Designing a minibinder against the Mini-circle protein

A tryptophan on one of the target's helices marks the binding site on the Mini-circle protein of Actinomycetes. The site also includes a second tryptophan, helical histidine and glutamate side chains, and two loop segments bearing prolines and acidic residues.

The target sequence is MSDVTQDTPRTQPPGRGDEKSTLMGFLMLNRETVVIKAQGLSDEDAARRLLPSLTTVSGIIRHLADVERSWFVEAVEQRPYDRRFGSDEDPDGEFRVTAQDSLAEIIDDYRASWAEADEVLARHDLDEAPDNPEYPSLRWVLVHVIEETARHLGHVDILRELLDGTTGE

The starting binder, with three helices and 81 residues, is SKKRKRLKKLLKRLRRLAKKAKKRVREVRRNNDPKDRKLLAKEVKKVRKTYRKIMKDVDPGMADIKEEAEEIFFGFLRFMS

Backbone model:
Amino acid sequence: MSDVTQDTPRTQPPGRGDEKSTLMGFLMLNRETVVIKAQGLSDEDAARRLLPSLTTVSGIIRHLADVERSWFVEAVEQRPYDRRFGSDEDPDGEFRVTAQDSLAEIIDDYRASWAEADEVLARHDLDEAPDNPEYPSLRWVLVHVIEETARHLGHVDILRELLDGTTGE
Amino acid sequence: SKKRKRLKKLLKRLRRLAKKAKKRVREVRRNNDPKDRKLLAKEVKKVRKTYRKIMKDVDPGMADIKEEAEEIFFGFLRFMS
């Protein structure tokens, strides 16, 4: 039971690659691992609240799709995107999931957000930053999205273990 | 200098506003009250506005002020993310 997720192949970052390919490799590793750790859960379990906070498996993934778009599309390329669930006045709106929200559709949207983010990454160098001082460089954004994805993956690990005893990376 | 003193006053305001907005996020997370959500949106706008004021006026010789403002503001963005 506990080792199924450890056996699933996933992208490995290059051990001797350049900075950008290395950072993108770690981002993809963490993205894929989030999905692997979520797969097999029912919609009900993926939305089940096990903590005092709103944190659930489905909520985390819906939030991570927004993290990808808000940082890469909006911040790096200065383009709007349609934020469906949260806002400046409700920054946790992505976490307000229920059993009626399909985990499969949430995962599909997360994968779509990867494609959008990766197109942005392909067009820019790590040193690039918008003229607007409210927005950091692509390097800062990429490292932050890795940081946030990995942090939430740790939350997913714990939630999955609580739900059905699954452990491992 | 008078400009440096004014900008340091804005830095203190930026730090206070960011702290206030972070507290409001915690209240929204606890109760999801529509009034708190409206207040949060206003408070976030004040943080952004104050940061823009500092960055518009900072001169090349004021790297310390620029760096502190960026630290506060990008730390705030990470918190909100």
């Amino acid at each position: 039971m506990s080792d199924v997720t450890q056996d699933t192949p996933r992208t490995q970052p290059p051990g001797r690659g350049d900075e950008k390919s290395t950072l993108m490799g770690f981002l993809m590793l963490n993205r894929e691992t989030v999905v692997i750790k979520a797969q097999g859960l029912s919609d009900e379990d993926a939305a089940r609240r096990l903590l005092p906070s709103l944190t659930t498996v489905s909520g985390i993934i819906r939030h991570l799709a927004d993290v990808e778009r808000s940082w890469f599309v909006e911040a790096v390329e200065q383009r709007p995107y349609d934020r469906r669930f949260g806002s400046d006045e409700d920054p946790d709106g992505e976490f307000r999931v229920t059993a009626q929200d399909s985990l499969a559709e949430i995962i599909d949207d997360y994968r779509a957000s990867w494609a959008e983010a990766d197109e942005v990454l392909a067009r820019h160098d790590l040193d690039e930053a918008p003229d607007n001082p409210e927005y950091p460089s692509l390097r800062w954004v990429l490292v932050h999205v890795i940081e946030e994805t990995a942090r939430h993956l740790g939350h997913v690990d714990i939630l999955r273990e609580l739900l059905d005893g699954t452990t491992g990376e | 200098s008078k400009k440096r003193k004014r900008l340091k006053k804005l830095l203190k305001r930026l730090r206070r506003l960011a702290k206030k907005a972070k507290k409001r996020v915690r209240e929204v997370r606890r109760n999801n009250d529509p009034k708190d959500r409206k207040l949060l949106a206003k408070e976030v706008k004040k943080v952004r506005k104050t940061y823009r004021k500092i960055m518009k006026d900072v001169d090349p010789g004021m790297a310390d002020i620029k760096e502190e403002a960026e630290e506060i503001f990008f730390g705030f963005l990470r918190f909100m993310s």

All structures and binding effects here are model predictions, and experiments might show otherwise. Each design is made from the current lead and compared with it, and its substitutions carry forward only if it becomes the new lead.

The first design, R37→A + Y51→F, alters helix 2. Binder R37 lies against target E89 and D90, while Y51 rests on target P133 and E134 and hydrogen-bonds to the P133 backbone. The pair is predicted to bind more tightly and becomes the current lead. A37 still touches E89, and F51 keeps the ring contacts without the hydrogen bond. The hydroxyl therefore seems dispensable, although neither substitution can be credited alone.

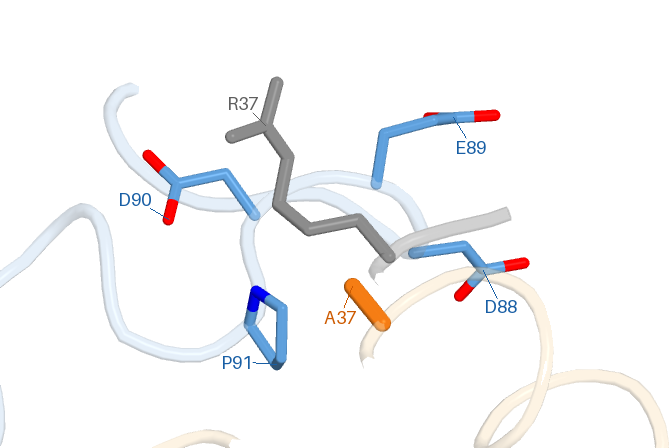
R37→A beside target D88, E89, D90 and P91, with the old side chain gray, the new one orange and target residues blue. Each close-up shows one of several predicted models, with close polar atoms joined by dashes; only those that persist from model to model count as bonds in the text.

Next comes L40→A + F74→H + R78→Y + S81→H. Binder L40 grazes target P91. On helix 3, F74 contacts target Y135, P136 and W140, and R78 lies along target W140 and H144, forming a salt bridge with E147. The terminal S81 hydrogen-bonds to target W71, H144 and E148. The model suggests much weaker binding and finds no reliable pose. With so many contacts disturbed, the cause cannot be isolated.

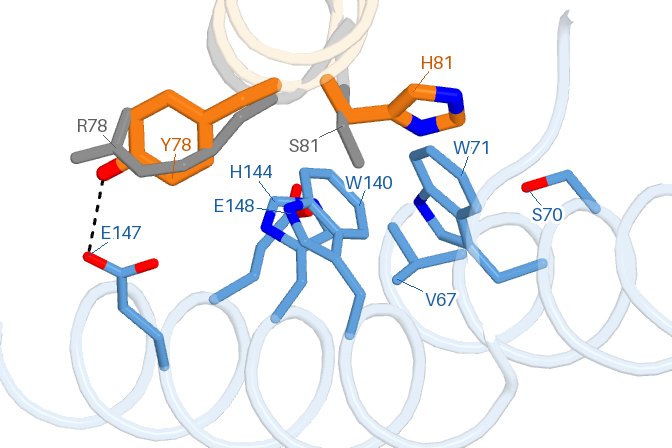
S81→H and R78→Y near target W71, W140, H144, E147 and E148.

R29→N + S81→L replaces a helix 1 arginine that brushes target D92, along with the same serine. Following these substitutions, the binder is expected to bind far less tightly. Its placement becomes uncertain, plausibly because leucine adds bulk and cannot make serine's side-chain hydrogen bonds.

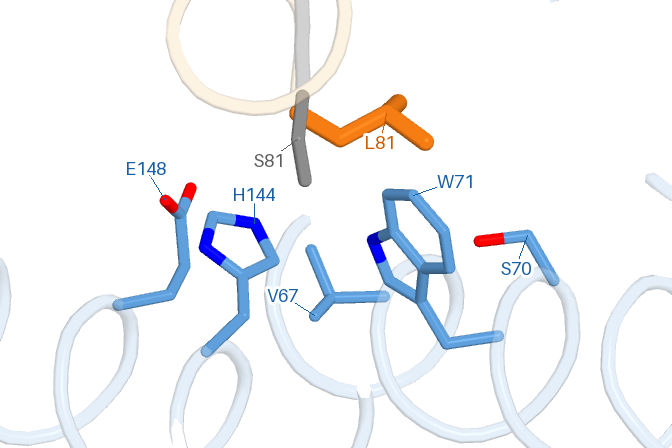
S81→L among target V67, S70, W71, H144 and E148.

In K5→R + M55→I + E70→Q + F73→L, binder K5 and E70 start without steady target contacts, M55 touches target P133, and F73 touches target E134. This design is predicted to be tighter and takes over as the current lead. R5 makes no steady contact, I55 only skims P133, and L73 still meets E134. Q70 gains a hydrogen bond to the P133 backbone. An amide can donate that bond where a carboxylate cannot, which may contribute to the joint gain.

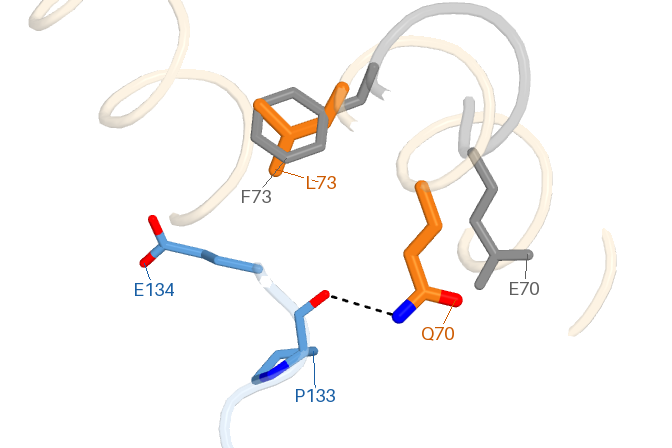
F73→L and E70→Q beside target P133 and E134.

R29→H + R48→F + R78→H + S81→M removes the binder's light touch on target D92, its salt bridges from R48 to E134 and R78 to E147, and the serine hydroxyl. The calculation points to greatly weakened binding, with no dependable pose. Lost charge pairing and a bulkier terminus are both possible causes.

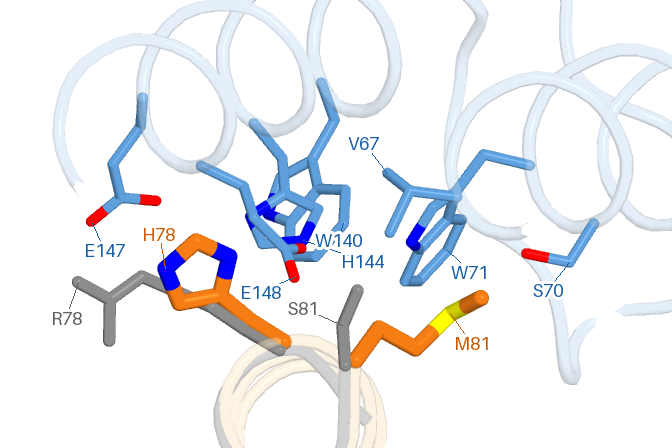
S81→M and R78→H, overlaid on the earlier design's pose, near target W71, W140, H144, E147 and E148.

A37→R + L40→D + F51→H + S81→V changes two binder residues at the fringe of the target's P91 loop, the ring on P133 and E134, and the terminal serine. With these changes, predicted binding is much looser, and the model cannot settle on a pose. Valine is small but lacks a hydroxyl, and aspartate brings negative charge near an acidic loop, so either could matter.

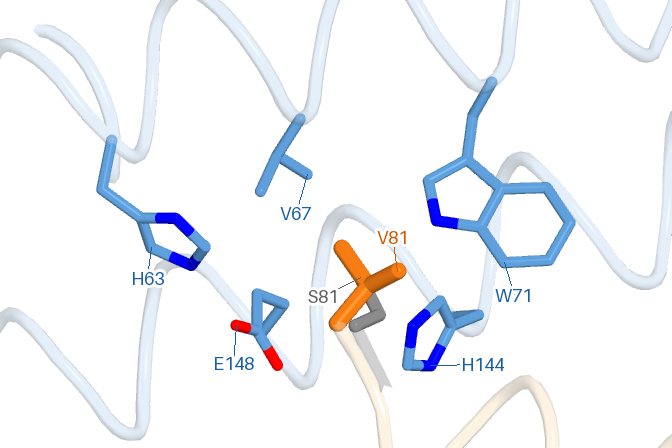
S81→V among target H63, V67, W71, H144 and E148.

R52→N + L77→I concerns a binder arginine salt-bridged to target E134 and a leucine resting on target W71. The design registers as probably far looser than the current lead. N52 offers E134 a hydrogen bond in place of the salt bridge, I77 still touches W71, and binder F74 loses contact with E134. Lost charge pairing may be responsible, though isoleucine's branching could also alter the fit.

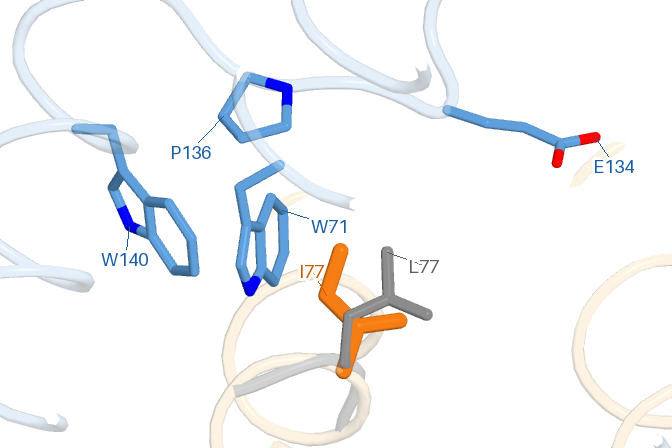
L77→I with target W71, E134, P136 and W140.

R29→V + F74→W exchanges the arginine near target D92 and enlarges the ring lying on target E134, Y135, P136 and W140. The model indicates that this weakens binding. V29 just reaches target S53, while W74 keeps most of the ring contacts and hydrogen-bonds to the E134 backbone. These contacts do not clearly explain the decline.

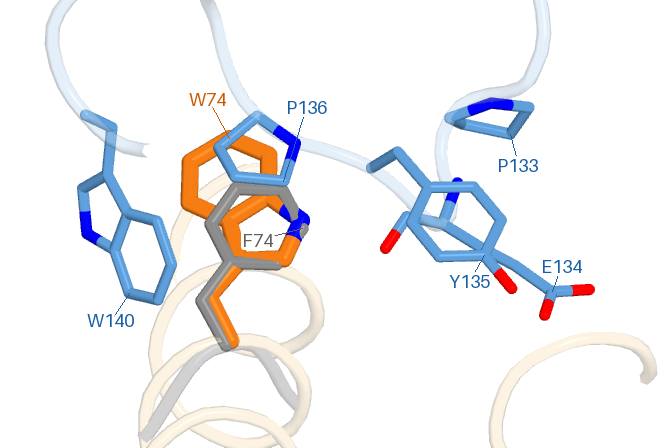
F74→W against target P133, E134, Y135, P136 and W140.

Q70→E + R78→L replaces the binder's hydrogen-bond donor to target P133 and its salt-bridge partner for E147. The resulting binder is expected to hold the target much less tightly. L78 still lies on W140 and H144, but E70 has no steady contact, and binder S81 loses its hold on target W71. Restoring a negative charge near target E134 may be part of the cost.

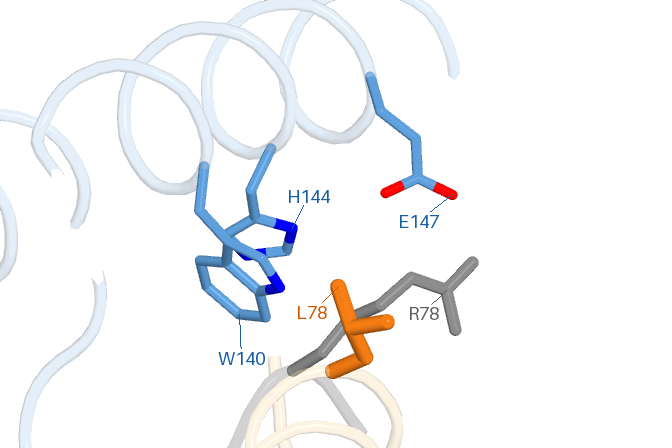
R78→L beside target W140, H144 and E147.

E71→Q + F76→L + R78→A + F79→A reworks helix 3, where, of these binder residues, only R78 steadily touches the target, at W140, H144 and E147. Predicted binding is tighter, making this the current lead. A78 retains contact with W140, and the other new side chains have no steady partners. Binder V28 now meets target P91, while S81 loses its hydrogen bond to H144. The contacts leave the gain unexplained, but the E147 salt bridge appears unnecessary, so its loss alone is unlikely to explain the result with L78.

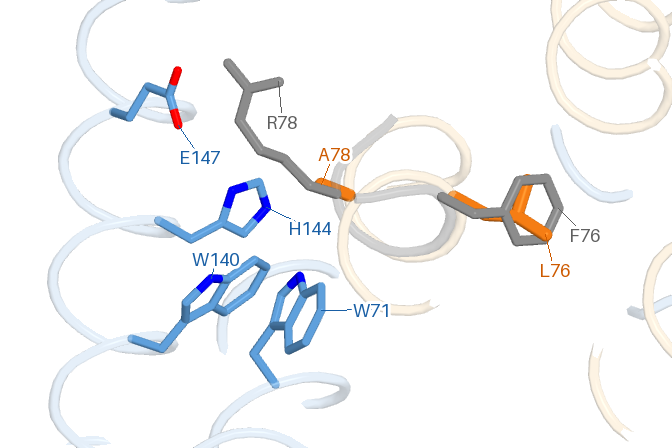
R78→A and F76→L with target W71, W140, H144 and E147.

V28→F + L73→P alters the binder's contacts with target P91 and E134, respectively. The prediction is a large loss of binding, with no trustworthy pose. Proline lacks the backbone hydrogen a helix needs and may distort helix 3, while phenylalanine may crowd P91.

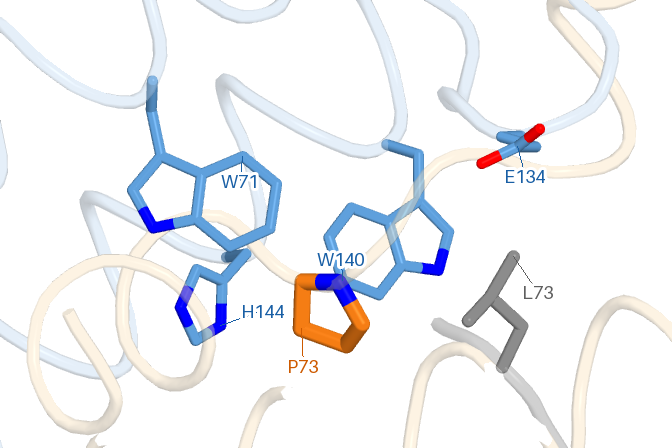
L73→P, overlaid on the earlier design's pose, near target W71, E134, W140 and H144.

F74→T + A78→E changes two binder residues that touch target W140, the first also spanning E134 to P136. After these substitutions, binding is expected to be far weaker, and the binder's position is unresolved. Threonine probably cannot cover the ring's footprint, and glutamate may repel target E147.

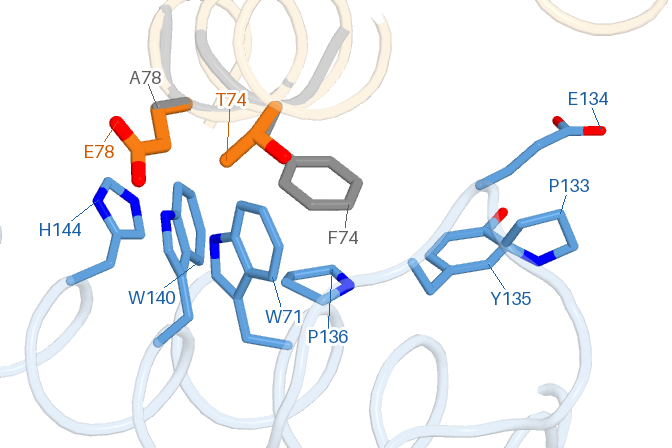
F74→T and A78→E, overlaid on the earlier design's pose, near target E134, Y135, P136 and W140.

A37→R + S81→F enlarges a binder residue against target E89 and P91, and the serine bonded to target W71 and E148. The model rates it much looser than the current lead. R37 hydrogen-bonds to the E89 backbone but approaches the like charge of target R96. F81 lies on target S70 and W71 and bonds to H63 through its backbone, but serine's hydrogen bonds are gone. Both repulsion and the missing hydroxyl could contribute.

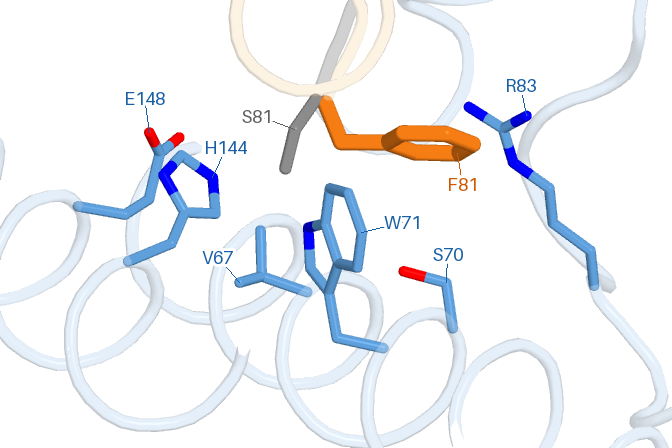
S81→F among target V67, S70, W71, R83, H144 and E148.

R29→Q + A37→F + R52→K + F74→L affects the binder's salt bridges to target D92 and E134, its contact with E89 and P91, and the ring beside W140. The computed effect is a sharp weakening. F37 adds contact with target D90, but Q29 and K52 form no salt bridges, and L74 reaches only P136 and W140. Those losses probably outweigh the added surface.

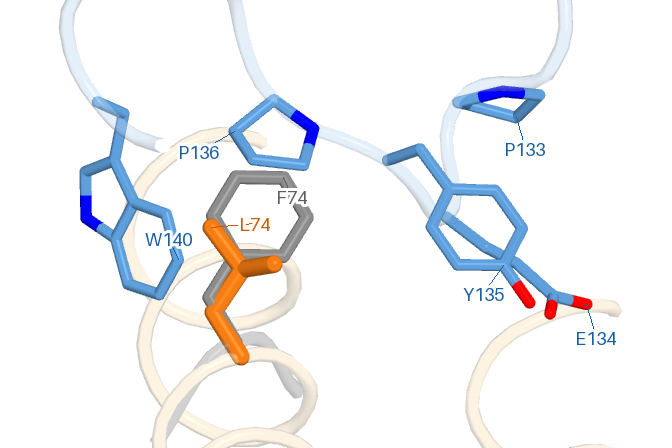
F74→L against target P133, E134, Y135, P136 and W140.

N32→D + S81→T replaces a binder loop residue hydrogen-bonded to target R96, together with the terminal serine. Following this pair, the binder is predicted to bind about as tightly as the current lead, which stays in place. D32 forms a salt bridge with R96. T81 hydrogen-bonds to target W71, H144 and E148, and through its backbone to H63. Threonine is the only tested replacement here that keeps a hydroxyl, which likely explains why it is tolerated.

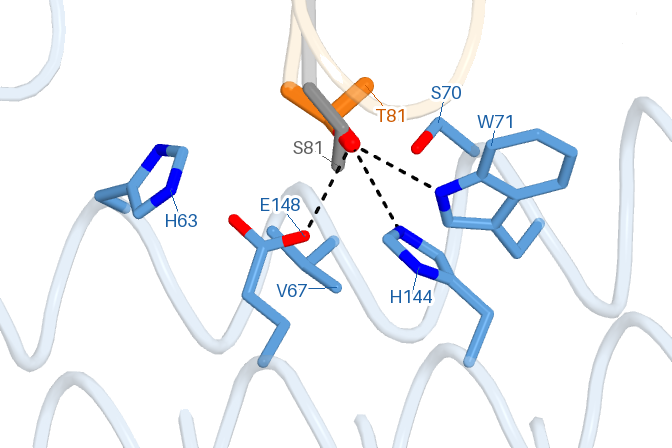
S81→T among target H63, V67, S70, W71, H144 and E148.

The best design carries K5→R + R37→A + Y51→F + M55→I + E70→Q + E71→Q + F73→L + F76→L + R78→A + F79→A. It is predicted to bind far better than the starting binder, with a confidently modelled interface.

Its sequence is SKKRRRLKKLLKRLRRLAKKAKKRVREVRRNNDPKDAKLLAKEVKKVRKTFRKIIKDVDPGMADIKEEAQQILFGLLAAMS

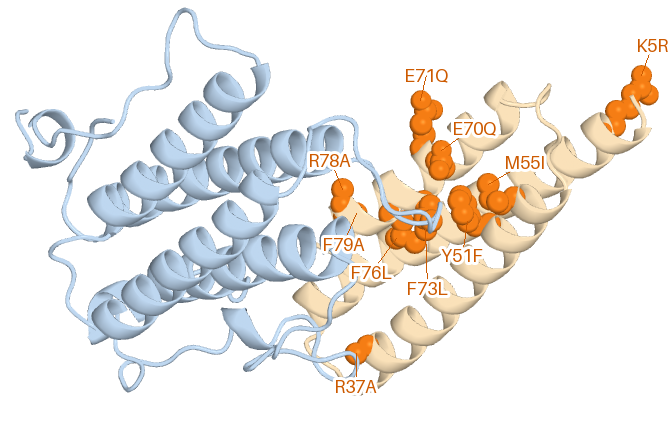
The final complex, with the target pale blue, the binder pale orange and side chains that differ from the start as orange spheres.

For this target, the predictions favor a small hydroxyl side chain at binder position 81, facing target W71 and E148, with L77 also against W71. They favor phenylalanine at 74 across target E134 to P136 and W140, with alanine sufficient at 78. Around target P133 and E134, the preferred set is binder R48 and R52 for charge pairing, F51 and L73 for packing, and Q70 as a hydrogen-bond donor. At the other loop, compact V28 and A37 meet target P91, R29 pairs with target D92, and asparagine or aspartate at 32 reaches target R96. The predictions argue against bulky or nonpolar residues at 81, proline in helix 3, acidic residues at 70 or 78, arginine at 37, and replacing F74 or R52. Since every design combines substitutions, these individual preferences remain inferences.